Mutating a nanobody against a Vagococcus DUF2922 protein

The target was a DUF2922 domain-containing protein from Vagococcus, possibly a single domain of it: MKKLRMVFLNADGKKVTFNQTNCHQELTGEVVKGFMDGVAALKLISKDGILQYELPQSADYVETIVTELF

The starting nanobody, numbered sequentially along its chain, was: QVQLVQSGGGLVQAGGSLRLSCAASVRLDNFFLMGWYRQAPGKQRELVADITSDGDTDYADSGKGRFTISRDNAKNTVYLQMNRLKPEDTAVYYCHAVWLDGGFNEAWGQGTQVTVSS

All structures and binding effects here were computed rather than measured, so experiments might show something different.

With L100I applied to CDR3 of the starting design, binding was predicted to be enhanced. Leucine had rested against the target's L27 and F35, and isoleucine kept that footing while also reaching the target's V32. Its branch closer to the backbone probably suited this hydrophobic patch. Elsewhere, binder F31 gained a backbone hydrogen bond to target Q20, and binder K64 lost its bond to the backbone of target K47. This design became the baseline.

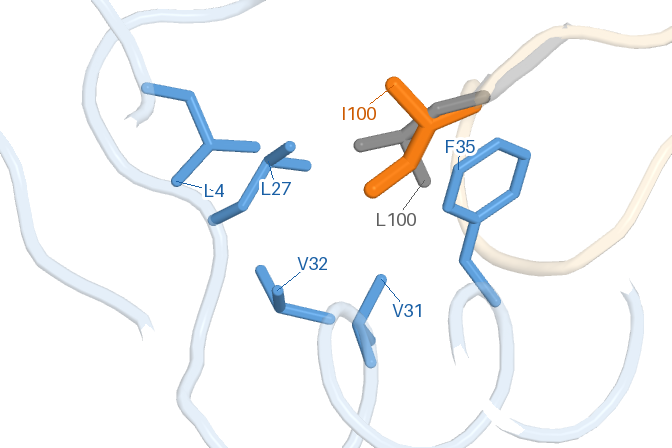
L100I beside target L27, V32 and F35, with the old side chain in gray, the new one in orange and target residues in blue. Only one of the repeated predictions is pictured each time, with dashes for its possible hydrogen bonds; the text goes by what most predictions agree on, which may be fewer bonds.

The F104I variant, also in CDR3, was expected to bind far more weakly than the baseline. Isoleucine touched the same target residues as phenylalanine (F35, G38, V39 and L42), but probably covered this helical surface less well than a broad ring. Binder T57 and D58 also lost a backbone hydrogen bond and a salt bridge, respectively, to target K47. F104 stayed.

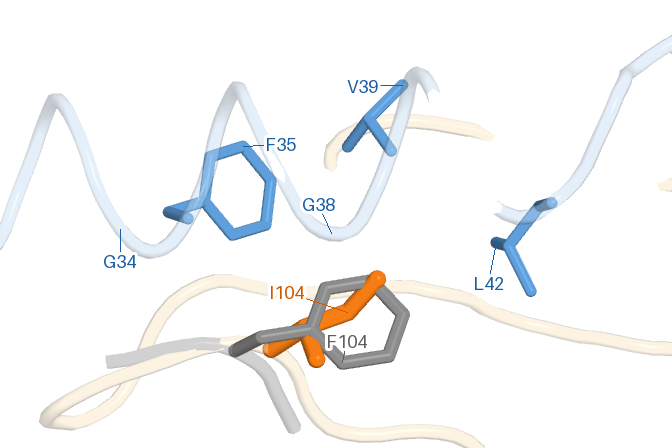
F104I near target F35, G38, V39 and L42.

The modelled grip of the D58E variant on the target loosened. In CDR2, aspartate had touched target S46 and held target K47 through both a salt bridge and a hydrogen bond to its backbone. Glutamate merely lay against target I45 and K47. The charge was the same, so the extra methylene probably put the carboxylate out of position. D58 was retained.

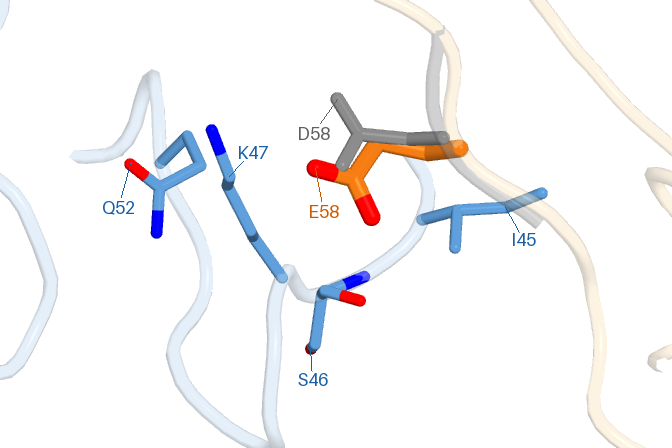
D58E alongside target I45, S46 and K47.

Computed affinity following F32Y turned out much lower. This CDR1 phenylalanine had nestled among target M6, F8, F18, F35, V39 and Y53. Tyrosine shifted to M6, Q20 and F35, and the neighboring binder residues rearranged their hydrogen bonds. A buried hydroxyl is costly without a partner, which may explain why the ring left much of this nonpolar pocket. The mutation was dropped.

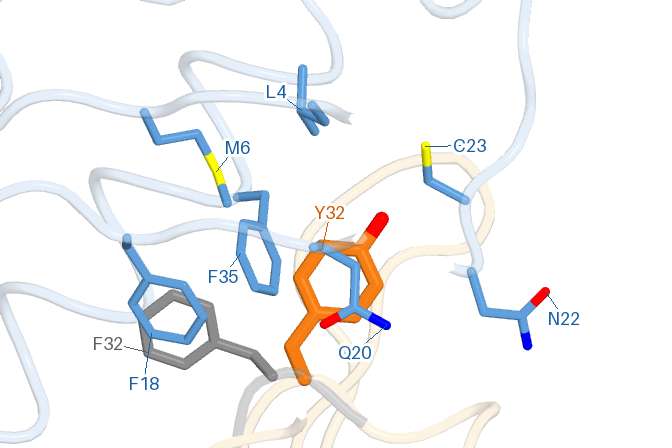
F32Y with target M6, F18, Q20 and F35 among its surroundings.

The F31H variant seemed, by prediction, to bind far less strongly than the baseline. Both residues reached target Q20 through the backbone, so the direct contact was unchanged. Around it, however, binder D29 and N30 lost hydrogen bonds to target Q20 and N22, and binder F32 lost touch with target F8. Phenylalanine may have supported the shape of CDR1 better than the more polar histidine, and it was kept.

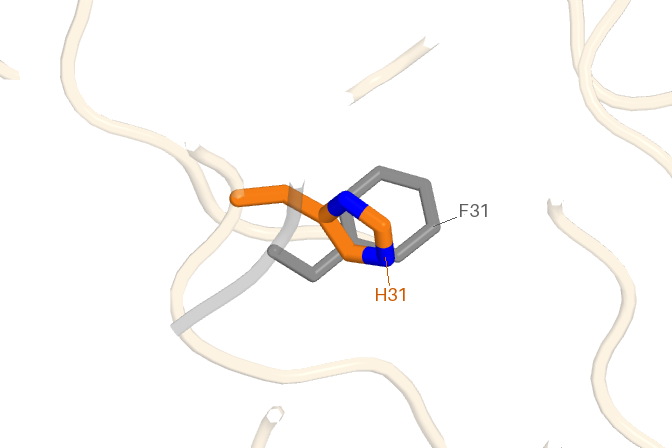
F31H, with no target residue close enough to be drawn.

As a result of T52W in CDR2, predicted affinity decreased sharply. Threonine had sat against target F18, and tryptophan extended that contact to target V39. Meanwhile, binder F32 lost target Y53, and binder F31 and T57 lost their backbone bonds to the target. The bulky indole probably crowded the edge of the pocket holding binder F32, so the baseline was unchanged.

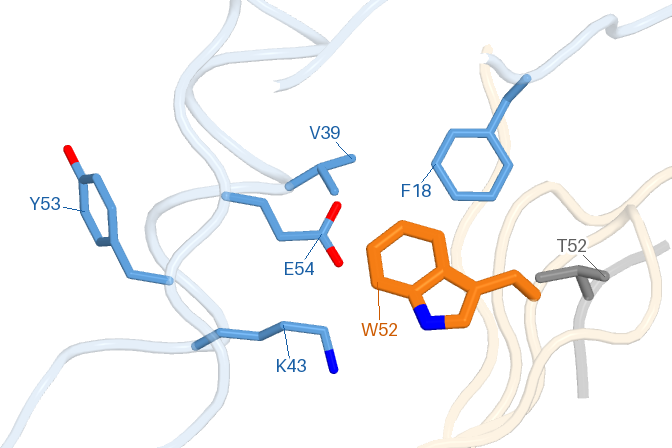
T52W near target F18, V39 and Y53.

With F31Y applied, binding was presumably reduced in the model. The backbone hydrogen bond to target Q20 gave way to a marginal contact, and binder D29 no longer rested on target N22. Tyrosine was less damaging than histidine, but both results suggested that a nonpolar ring here helped position the loop. F31 again stayed.

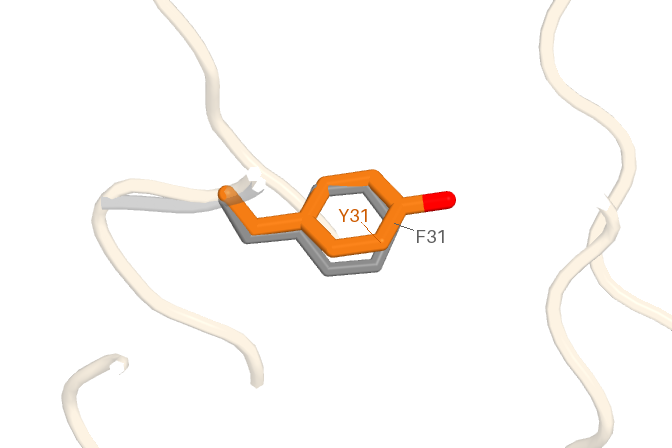
F31Y, shown without target residues because none lies near enough.

The F32M/D56Q variant was expected to show much weaker binding than the baseline. Methionine kept most of the pocket contacts of binder F32 and made a backbone bond to target Q20, but missed target Y53. In CDR2, glutamine traded the aspartate's salt bridge with target K47 for a hydrogen bond to the backbone of target T17. Losing either the ring or the charge could have been costly, and this design could not separate them. Neither mutation was kept.

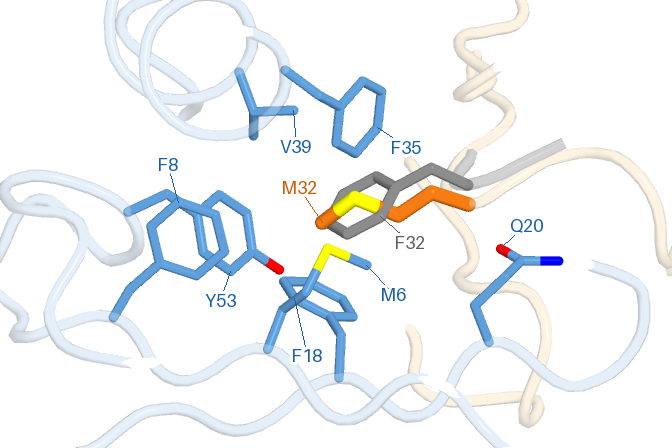
F32M among target M6, F8, F18, F35, V39 and Y53.

The predicted grip of the T52S variant loosened. Serine still touched target F18, but binder F31 lost its backbone bond to target Q20. Taken with the tryptophan result, this suggested a snug site in which threonine's methyl group was useful but a large ring was too much. T52 remained in place.

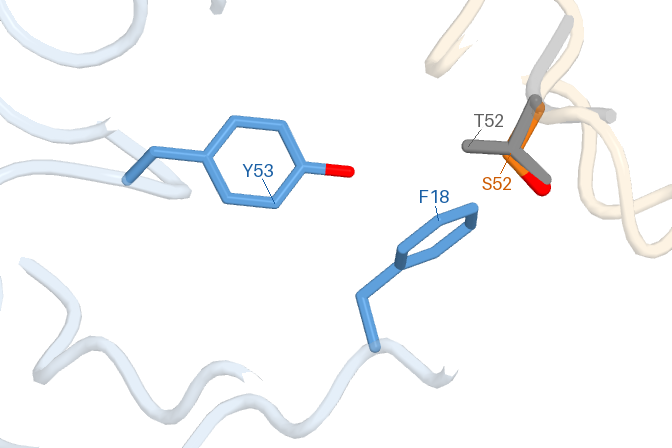
T52S next to target F18 and Y53.

Modelled affinity following D50Q turned out higher. This CDR2 aspartate had only grazed target L44, whereas glutamine lay against target I45 and hydrogen-bonded to its backbone. Binder L47 and D58 also came to touch I45, although D58 gave up target S46 and its bond to the backbone of target K47. A longer, neutral amide probably suited a loop that offered backbone atoms amid hydrophobic side chains. D50Q joined L100I in the baseline.

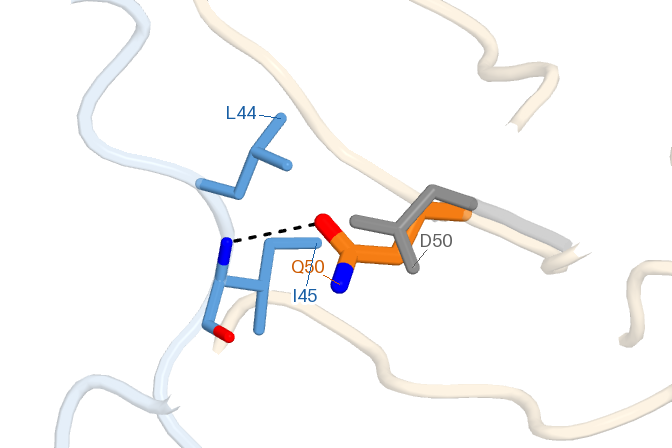
D50Q beside target L44 and I45.

The V98A/F104M variant appeared in the prediction to bind far less strongly than the baseline. No reliable bound arrangement emerged, so its contacts could not be interpreted. Both original CDR3 residues had leaned on target F35, with F104 also covering the adjacent helix surface. Shrinking one and removing the other's ring plausibly left too little hydrophobic support, though their separate effects were unknown. Both mutations were discarded.

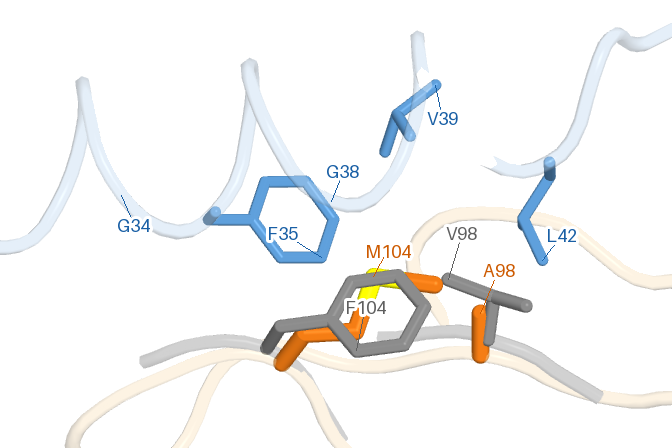
The V98A/F104M sites, with target F35, G38, V39 and L42 nearby.

After L33I/S53T, computed affinity roughly held. In CDR1, isoleucine touched target L44 just as leucine had. In CDR2, threonine settled against target F18, where serine had only brushed F18 and Q20. These conservative changes seemed tolerable together, but the added contact brought no clear benefit and the baseline stayed as it was.

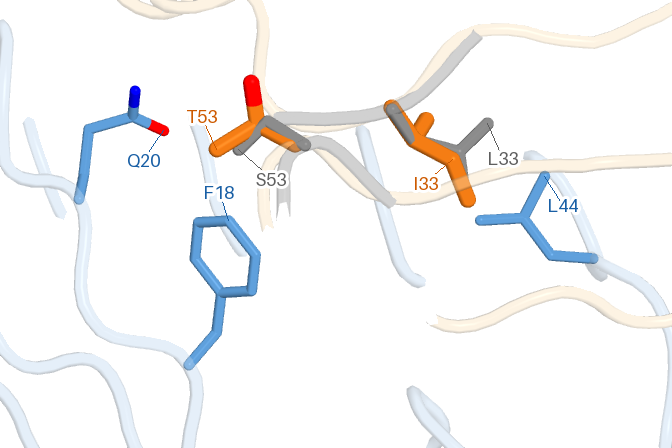
L33I/S53T with target F18, Q20 and L44.

With D54W applied to CDR2, binding was predicted to be greatly reduced. Tryptophan kept the aspartate's contact with target F18 and added target N19. However, binder D56 lost its salt bridge to target K47, and binder D29 and F31 lost contacts with target N22 and Q20. The large ring may have shifted the binder enough to disturb both loops. D54 was retained.

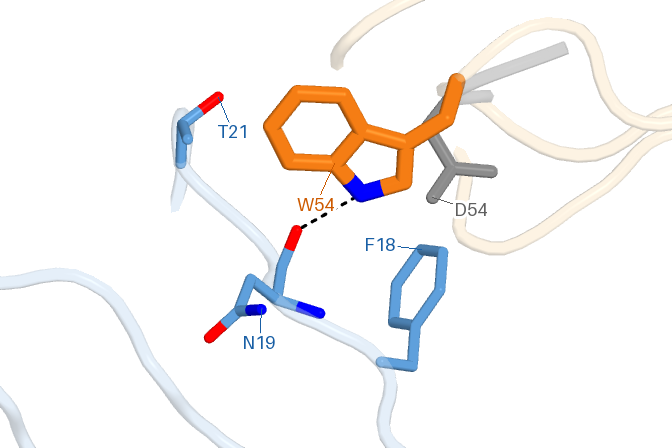
D54W near target F18, N19 and T21.

The Q50I/S53F variant was expected to show weaker binding than the baseline. Isoleucine touched target L44 and I45, but its side chain could not reproduce glutamine's hydrogen bond to the I45 backbone. Phenylalanine rested on target F18, which serine had hardly reached, and binder D58 lost its salt bridge to target K47. The added hydrophobic contact apparently did not repay the lost polar bonds, although neither mutation could be blamed alone. The pair was set aside.

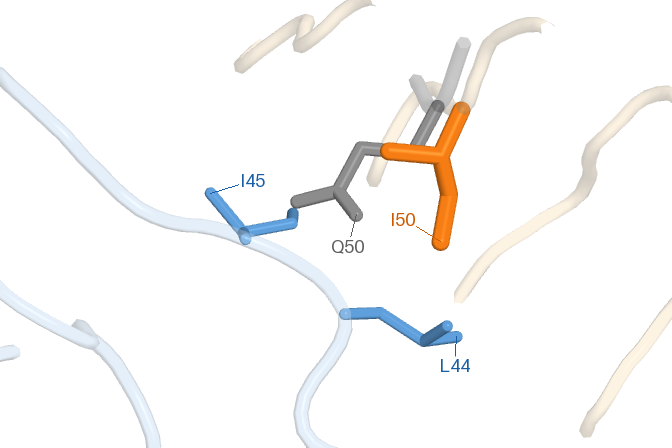
Q50I next to target L44 and I45.

The modelled grip of the D29E/G102Y variant tightened. In CDR1, glutamate kept the backbone bond to target Q20 but gave up aspartate's hydrogen bond and packing with target N22. In CDR3, glycine had scarcely reached target L27 and V31, whereas tyrosine lay against target H24 and L27 and hydrogen-bonded to H24. Tyrosine offers both a packing surface and a polar tip, making it the likelier source of the gain, but it was not tested alone. Both mutations entered the baseline.

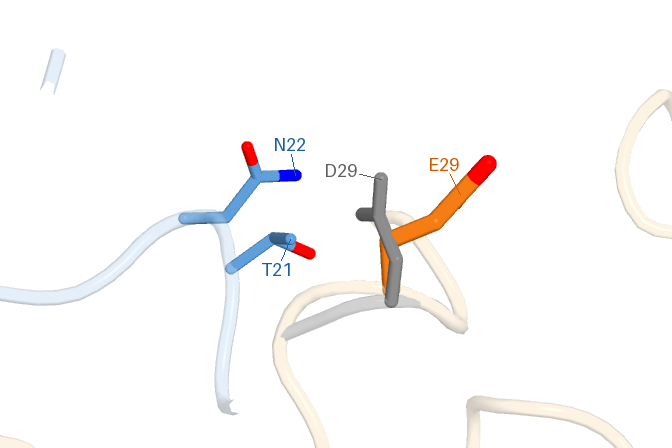
D29E beside target T21 and N22.

Predicted affinity following R27S turned out essentially unchanged. Arginine at this CDR1 position had made only a glancing contact with target N22, and serine did the same. Neither the length nor the charge seemed to matter much at this edge of the interface, and the mutation was not carried forward.

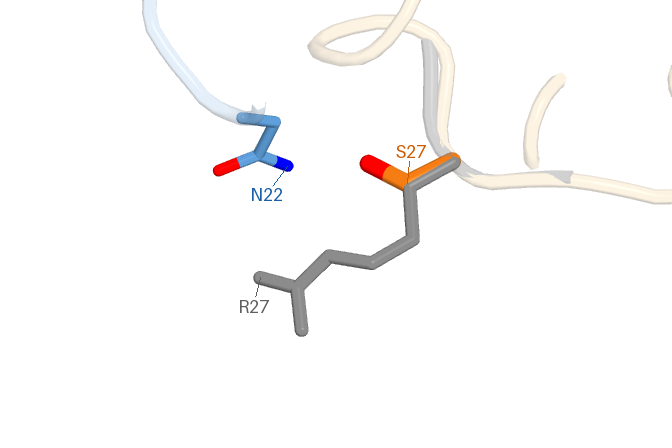
R27S near target N22.

The best design overall was D29E/D50Q/L100I/G102Y. It had a confidently modelled interface and was predicted to bind far more strongly than the starting nanobody.

Its sequence was: QVQLVQSGGGLVQAGGSLRLSCAASVRLENFFLMGWYRQAPGKQRELVAQITSDGDTDYADSGKGRFTISRDNAKNTVYLQMNRLKPEDTAVYYCHAVWIDYGFNEAWGQGTQVTVSS

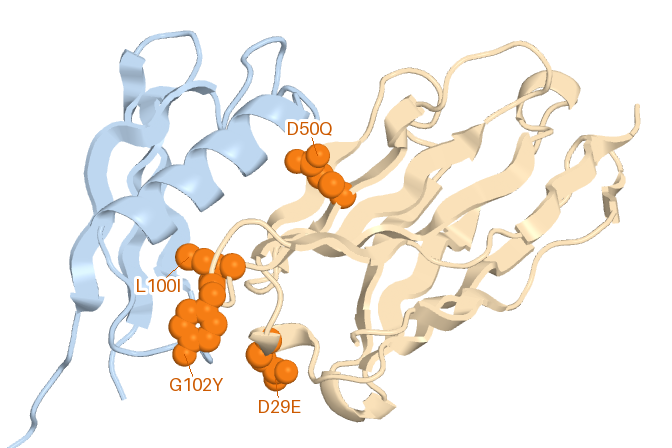
The whole final complex, with the target in pale blue, the binder in pale orange and the side chains that differ from the start as orange spheres.

The predictions favored a binder built around nonpolar aromatic anchors. Binder F32 filled the pocket lined by target M6, F8, F18, F35, V39 and Y53, while binder F104 covered the target helix from F35 to L42. Beside them, binder V98 and I100 supplied branched hydrophobic contacts with target F35, and I100 also reached target L27 and V32. Binder Y102, introduced together with E29, extended this surface to target H24. Phenylalanine was also preferred at binder position 31, probably to support CDR1 as it bonded to target Q20 and N22.

The target loop from L44 to K47 called for a mixture of packing and well-placed polar groups. The favored binder had L33 and L47 against target L44, a neutral glutamine at position 50 reaching the backbone of target I45, and aspartates at 56 and 58 pairing with target K47. Near target F18, the predictions favored the compact binder residues T52 and D54. They argued against tryptophan at either of those positions, trimming T52 to serine, more polar rings at binder 31 or 32, a longer acid at 58, and removing the ring at 104. Extra contacts were a poor bargain when they came at the expense of the surrounding hydrogen bonds and salt bridges.